A binding site that mixes hydrocarbon with charge poses a double problem: a partner must cover the oily surface without leaving nearby polar groups short of water or hydrogen bonds. The nucleotidase YfbR from Gammaproteobacteria presents such a site, built from helices and loops, and a helical minibinder of 72 residues is set against it here. Every structure and binding effect described comes from computation, not measurement.

Target sequence: MSNSNFGFLALALRQRLIKRWSLMHSVQPESVLEHSAVVTLLSYLAGNIAIQQGKSVDLAVMLAHASLHDAAEVLCSDVVTPVKKANAVLQREFERLEKAAEDKLIQTLPEELQDAVAIAFAPGGYEQSLVKACDTYSAYIKCKLEVAAGNGLEFQDALSKMERVVAQVKSDFPEIDALDKMVW

Starting binder: NDDDDDDDDDDALFAFIRQMNALQVLAVLSGRIEEYKAIALAAAKENTPNYEFALKYVPYIFSEEFLDNYVQ

Predicted complex (target, then binder):
Amino acid sequence: MSNSNFGFLALALRQRLIKRWSLMHSVQPESVLEHSAVVTLLSYLAGNIAIQQGKSVDLAVMLAHASLHDAAEVLCSDVVTPVKKANAVLQREFERLEKAAEDKLIQTLPEELQDAVAIAFAPGGYEQSLVKACDTYSAYIKCKLEVAAGNGLEFQDALSKMERVVAQVKSDFPEIDALDKMVW
Amino acid sequence: NDDDDDDDDDDALFAFIRQMNALQVLAVLSGRIEEYKAIALAAAKENTPNYEFALKYVPYIFSEEFLDNYVQ
């Protein structure tokens, strides 16, 4: 049944072909690969803030997860969170499909790399939660930059929604609150 | 033996989701939401290995509630 003629890198680099925010016009289009780089940058900053705040976080785990967290979208598509959480049927099936896509990608790796990548896809713990917060914050950045570039027609409502979402994220994650105050 | 059937079903669901995403983009660009929704529902009846999933997925992603509040 396997139809894979490509190794892991050839498949994973297809992230550069998946356009995010596909239902909106963007001044600066963003691929899944570019998004992952932004989340990795934010995770580096947030992880260091967490360490300076006295938390025991594994920065290497955070960066690995951030860089790989959407790689499975090359198989299962970029499906936004509201769809995945709309009801129990969708949530269960998308969770299963994402795991299946990750497993297919892992199987394209040399055996000696498979365990490390499997952990990076789903490390668990505070590291995974903080990377998720950085992911959410990256969407807020996108909306701010589009509106600042004059694209309020497409992004002002999204920015207003993301302001509310990020307010909760800053309450839940002091690292994101500190980042928001320090780096603009 | 069931592993091979599961892999085929997963590949078919991946393809179905990609098809629905493409129809969604066309619906938004054209403004013909109900026309593309009908096409999507017809495809779900004929081609999806998981009909229960499709009946939840398609109406939601074409709904005004979802489309008006779209955020990544």

Each round mutates the template, meaning the best binder so far, and is judged against it.

## Round 1: D8E and I17L

In the binder's first helix, Asp8 grazes the target's Met1 and Ile17 packs against its Phe94. Together, D8E and I17L weaken the predicted interaction. No reliable pose emerges. Leucine's different branching may fit less well, but the two mutations cannot be separated.

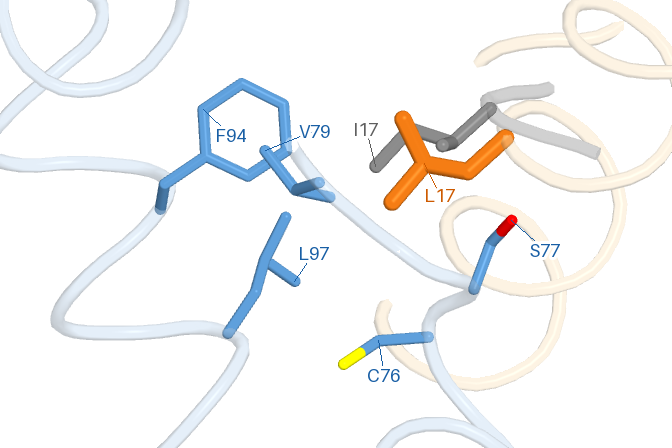
I17L near Val79, Phe94 and Leu97, with the old side chain gray, the new one orange and target residues blue. In every panel, a dashed line is a polar contact in that particular model; the text counts only contacts that most of the models share.

## Round 2: Y60Q

Tyr60, in the binder's third helix, lies on the target's Val83 and Ala86. The binder bearing Y60Q is predicted to stick less well than the template. Its placement is uncertain, but glutamine plausibly covers these nonpolar residues less effectively than a ring.

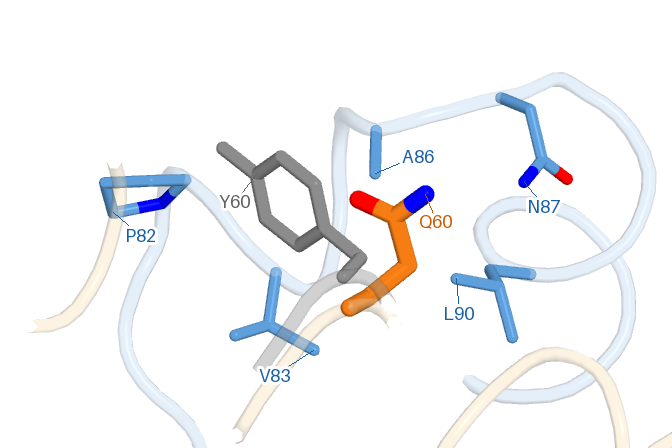
Y60Q near the target's Val83, Ala86 and Leu90.

## Round 3: D10Q and Q24I

In the first helix, Asp10 forms a salt bridge with the target's Arg96, and Gln24 rests on its Leu23. Carrying D10Q and Q24I, the binder is impaired in predicted binding. The complex is poorly defined. Losing the charge pair could contribute, though either mutation may be responsible.

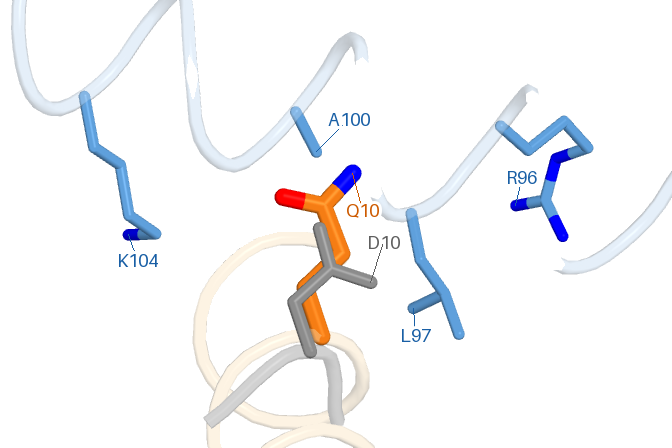
D10Q near the target's Arg96, Leu97 and Lys104.

## Round 4: N50H and Q72M

The binder's loop residue Asn50 hydrogen-bonds to the target's Glu93. Its terminal Gln72 touches Arg20 and Trp21 of the target and hydrogen-bonds to Asp78 and the Trp21 backbone. Swapping in N50H and Q72M leaves a weaker predicted binder. No dependable pose shows whether losing either amide is the cause.

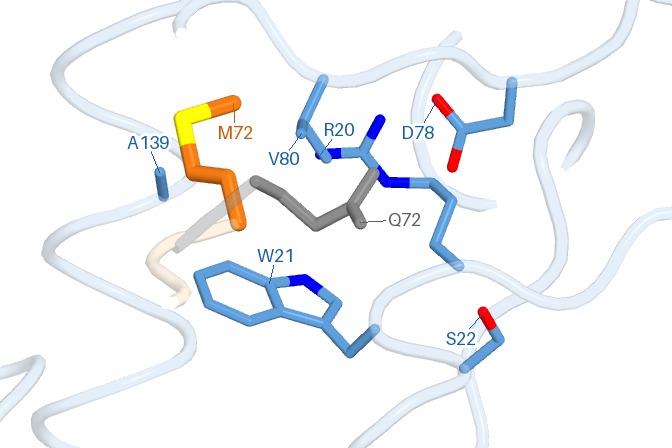
Q72M near the target's Arg20, Trp21 and Asp78.

## Round 5: I61F

Ile61, in the third helix, packs against the target's Val83. For the I61F variant, computed binding strength shrinks sharply. The binder finds no convincing position, perhaps because a rigid ring needs more room than isoleucine.

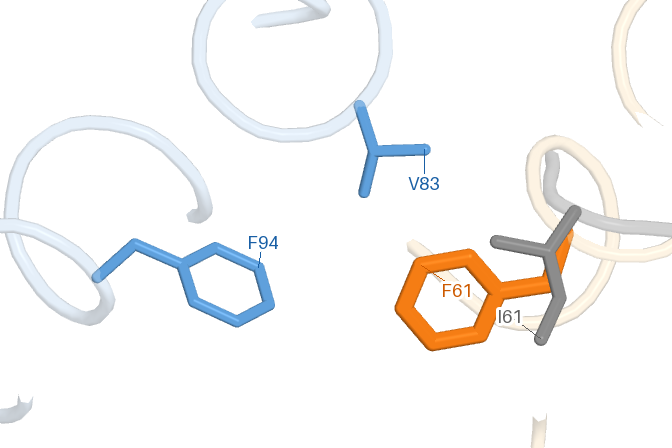
I61F near the target's Val83 and Phe94, with the variant laid onto the template's pose.

## Round 6: F53V

Phe53, also in the third helix, spans the target's Leu90, Glu93 and Phe94. F53V greatly weakens the predicted interaction. The new contacts cannot be established, but valine is probably too short to cover the same surface.

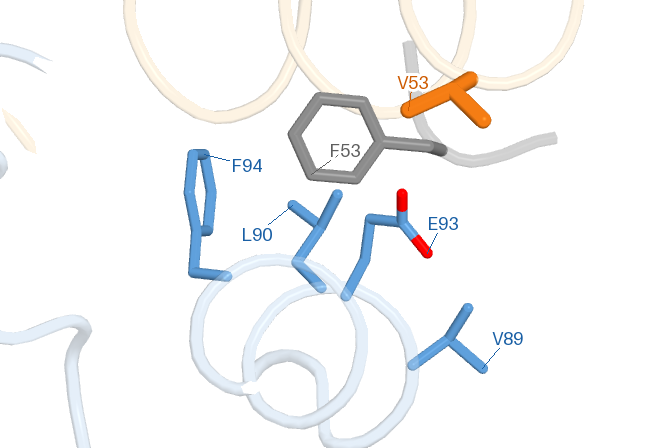
F53V near the target's Leu90, Glu93 and Phe94.

## Round 7: I17R

The binder's Ile17 presents pure hydrocarbon to the target's Phe94. The binder bearing I17R is expected to stick far worse than the template. No trustworthy arrangement results. Arginine is long and charged, and likely ill suited to a compact nonpolar contact.

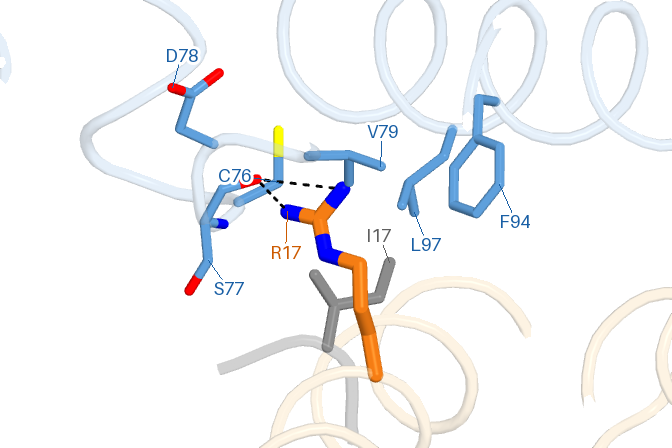
I17R near the target's Asp78, Val79 and Phe94.

## Round 8: V28K and F53S

The first helix's Val28 touches the target's Leu23, while Phe53 covers its Leu90, Glu93 and Phe94. Carrying V28K and F53S, the binder is severely impaired in predicted binding. Its pose is unresolved. Removing the ring could suffice, judging by F53V, but the lysine's share is unknown.

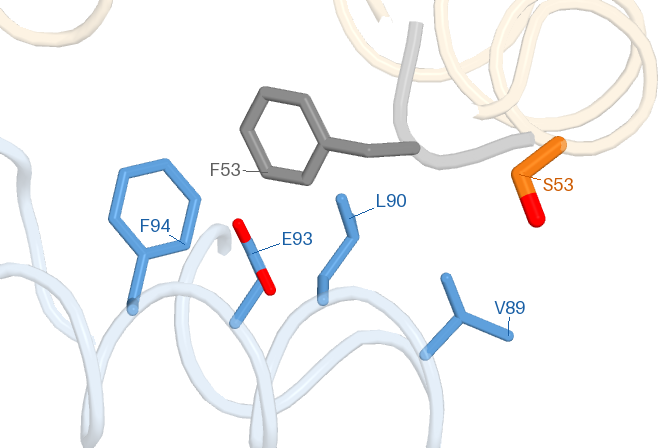
F53S near the target's Leu90, Glu93 and Phe94, with the variant laid onto the template's pose.

## Round 9: F66A

Phe66, in the binder's fourth helix, sits against the target's Val80 and Val83. Swapping in F66A leaves a much weaker predicted binder. The docking is uncertain, but a lone methyl presumably cannot replace a ring across two valines.

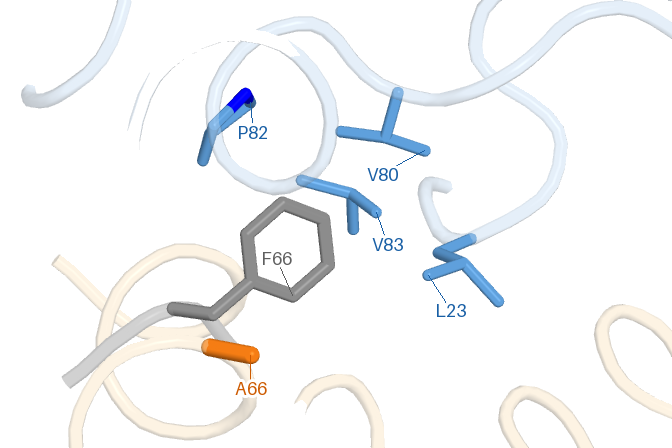
F66A near the target's Val80, Pro82 and Val83.

## Round 10: F14M

Phe14, in the first helix, contacts the target's Leu75, Cys76, Leu97, Ala101 and Lys104. For the F14M variant, predicted binding strength roughly persists. Methionine keeps these contacts except Lys104, while the binder's Asp10 gains packing on the target's Leu97 and its Asn21 a hydrogen bond to the target's Ser77. A flexible nonpolar chain apparently serves here too. Without a gain, the template keeps phenylalanine.

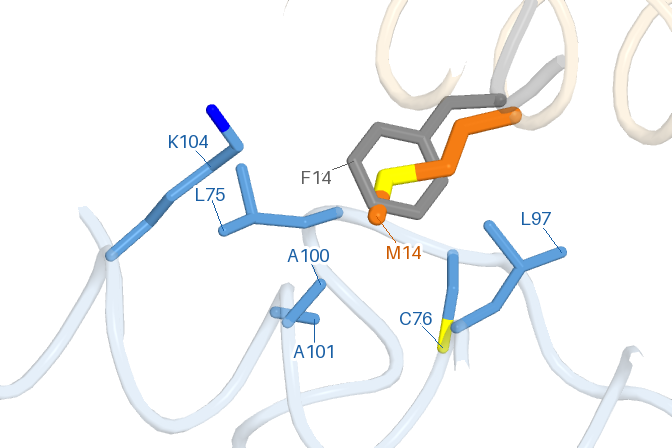
F14M near the target's Leu75, Cys76, Leu97, Ala101 and Lys104.

## Round 11: I17F

I17F places a ring where the binder's Ile17 meets the target's Phe94. It greatly weakens the computed interaction. No credible pose is found. Taken with arginine, and more tentatively leucine, this suggests that shape matters here as well as hydrophobicity.

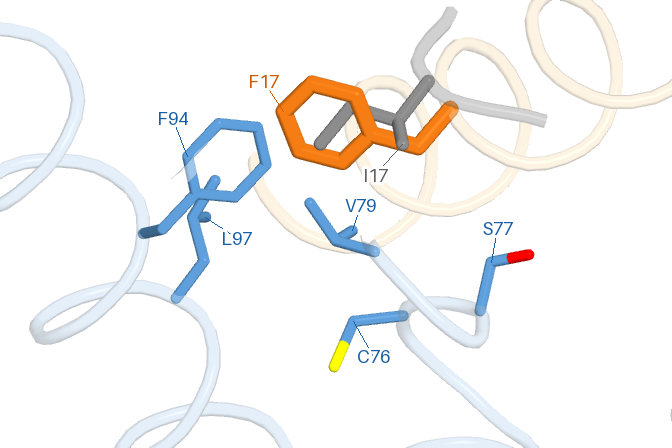
I17F near the target's Val79, Phe94 and Leu97.

## Round 12: Y57F

Tyr57, in the third helix, packs on the target's Val83, Leu90 and Phe94. The binder bearing Y57F is predicted to stick better, and becomes the template. The ring keeps the same partners, so the likely benefit is no longer burying a hydroxyl among hydrocarbons. Elsewhere, the binder's Asn69 gains packing on the target's Lys161, and its Val28 leaves the target's Leu23.

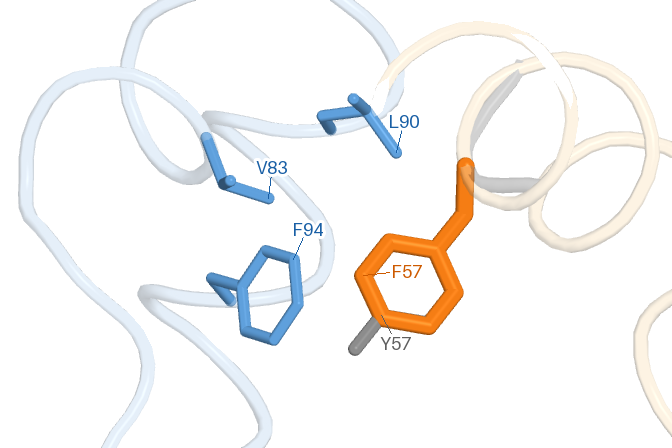
Y57F near the target's Val83, Leu90 and Phe94.

## Round 13: D10P and F14Y

The binder's Asp10 pairs with the target's Arg96, and Phe14 fills the patch around the target's Leu75 and Leu97. Carrying D10P and F14Y, the binder is heavily impaired in predicted binding. No firm pose is available. Proline removes the charge and may distort the helix, while tyrosine may bury a hydroxyl; either could explain the loss.

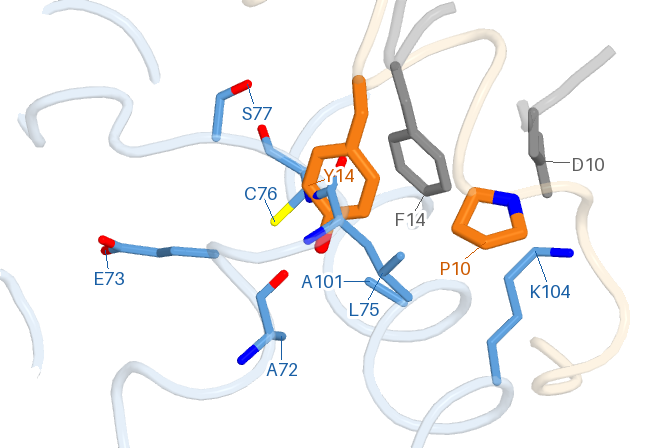
F14Y, from the variant also carrying D10P, laid onto the template's pose near the target's Leu75, Cys76 and Ala101.

## Round 14: N69Q

Asn69, in the fourth helix, hydrogen-bonds to and packs against the target's Lys161. Swapping in N69Q leaves a far weaker predicted binder. The complex loses definition, and the contacts do not explain why one extra methylene costs so much.

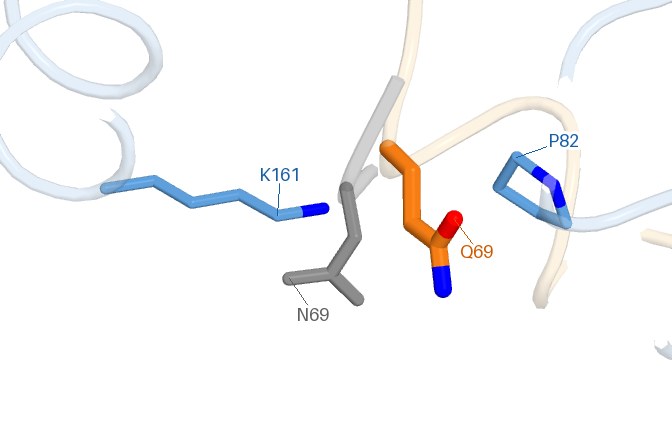
N69Q near the target's Pro82 and Lys161.

## Round 15: D6Q and N21K

In the first helix, Asp6 has no steady target contact, and Asn21 only brushes the target's Ser77 and Asp78. For the variant with D6Q and N21K, predicted binding strength grows, and both are carried forward.

Gln6 skims the target's Arg96. Lys21 packs on Ser77 and Asp78, forming a salt bridge and a backbone hydrogen bond with the latter. This charge pairing is an attractive explanation, though neither mutation is tested alone. The binder's Lys56 also reaches the target's Asn87, while its Asn69 and Tyr70 lose packing on the target's Lys161 and Val80, respectively.

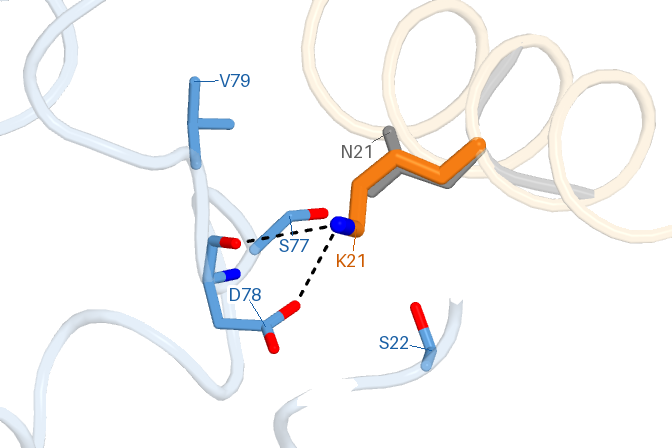
N21K near the target's Ser22, Ser77 and Asp78.

## Round 16: K56S

Lys56, in the third helix, lies along the target's Asn87, Val89 and Leu90. K56S strengthens the predicted interaction and joins the template. Serine still packs on Val89 and Leu90 and now hydrogen-bonds to Asn87. A short hydroxyl side chain probably suits this uncharged spot better than a long, mobile cation.

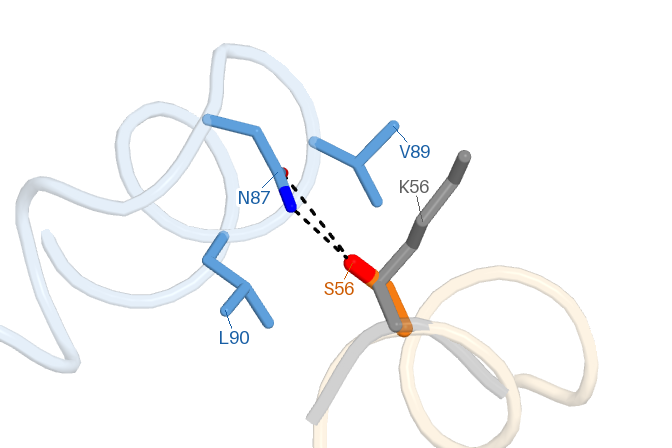
K56S near the target's Asn87, Val89 and Leu90.

## Round 17: Y70Q

Tyr70, in the fourth helix, packs on the target's Leu23 and Met24 and hydrogen-bonds to its Ser22 backbone. The binder bearing Y70Q is expected to stick far worse than the template. Glutamine makes only glancing contact with the target's Met24 and Ala158, suggesting that it reproduces neither the ring's surface nor the hydroxyl's placement.

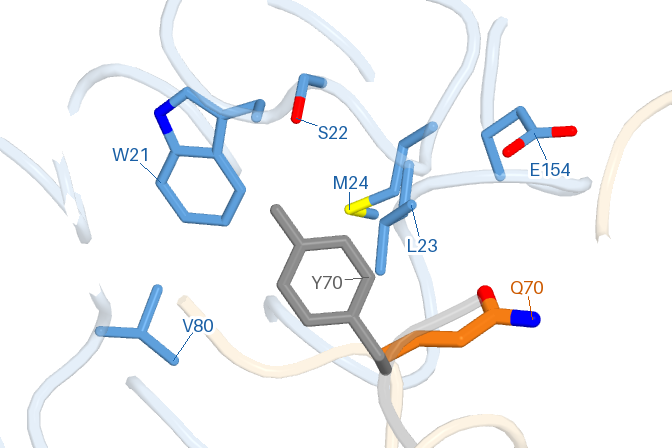
Y70Q near the target's Ser22, Leu23 and Met24.

## Round 18: D10M and F53L

The binder's Asp10 pairs with the target's Arg96 and touches its Leu97, while Phe53 spans its Leu90, Glu93 and Phe94. Carrying D10M and F53L, the binder is greatly impaired in predicted binding.

Met10 packs on the target's Leu97 and Ala100 without a salt bridge, and Leu53 misses Leu90. Among other shifts, the binder's Asn50 loses its hydrogen bond to Glu93, and its Lys21 exchanges one to the Asp78 backbone for one to Ser22. Both the lost charge and the smaller side chain at 53 may contribute.

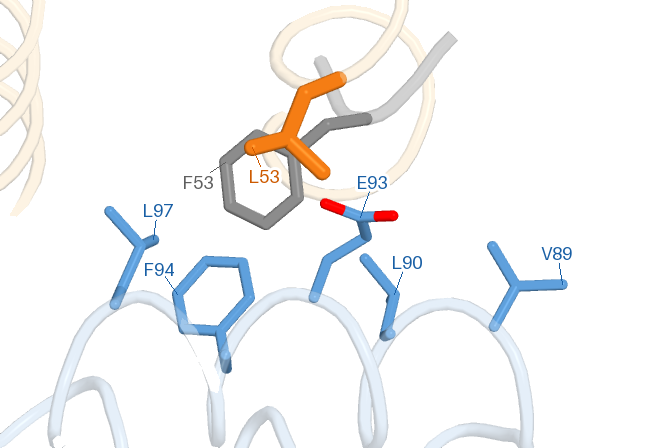
F53L near the target's Leu90, Glu93 and Phe94.

## What the site asks of a binder

The best design is the template from round 16, carrying D6Q, N21K, K56S and Y57F. It is predicted to bind far better than the start, with a confidently modelled interface.

Final binder: NDDDDQDDDDDALFAFIRQMKALQVLAVLSGRIEEYKAIALAAAKENTPNYEFALSFVPYIFSEEFLDNYVQ

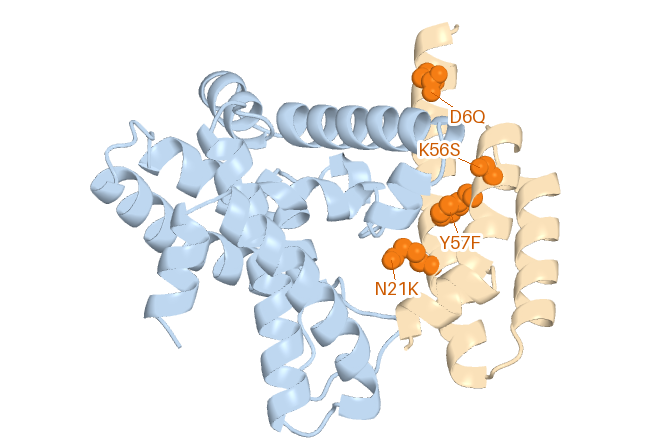
The final complex, with the target pale blue, the binder pale orange and side chains changed from the start as orange spheres.

The predictions favor a fitted nonpolar core over the target's Val80, Val83, Leu90 and Phe94: rings at binder positions 53, 60 and 66, phenylalanine over tyrosine at 57, and isoleucine at 17 and 61. Position 14 accepts phenylalanine or methionine against the target's Leu75 and Leu97.

Around that core, they favor the binder's Ser56 beside the target's Asn87, and its Tyr70 against the target's Ser22 to Met24 loop. Asparagine is preferred to glutamine at 69, although it has no steady contact in the final model. Less certainly, since they change only in paired mutations, the binder's Lys21 suits the target's Asp78, and its Asp10 the target's Arg96.

The changes to avoid, by these predictions, are trading the rings at 53, 60, 66 or 70 for small or polar side chains, putting phenylalanine at 17 or 61, and placing arginine at 17.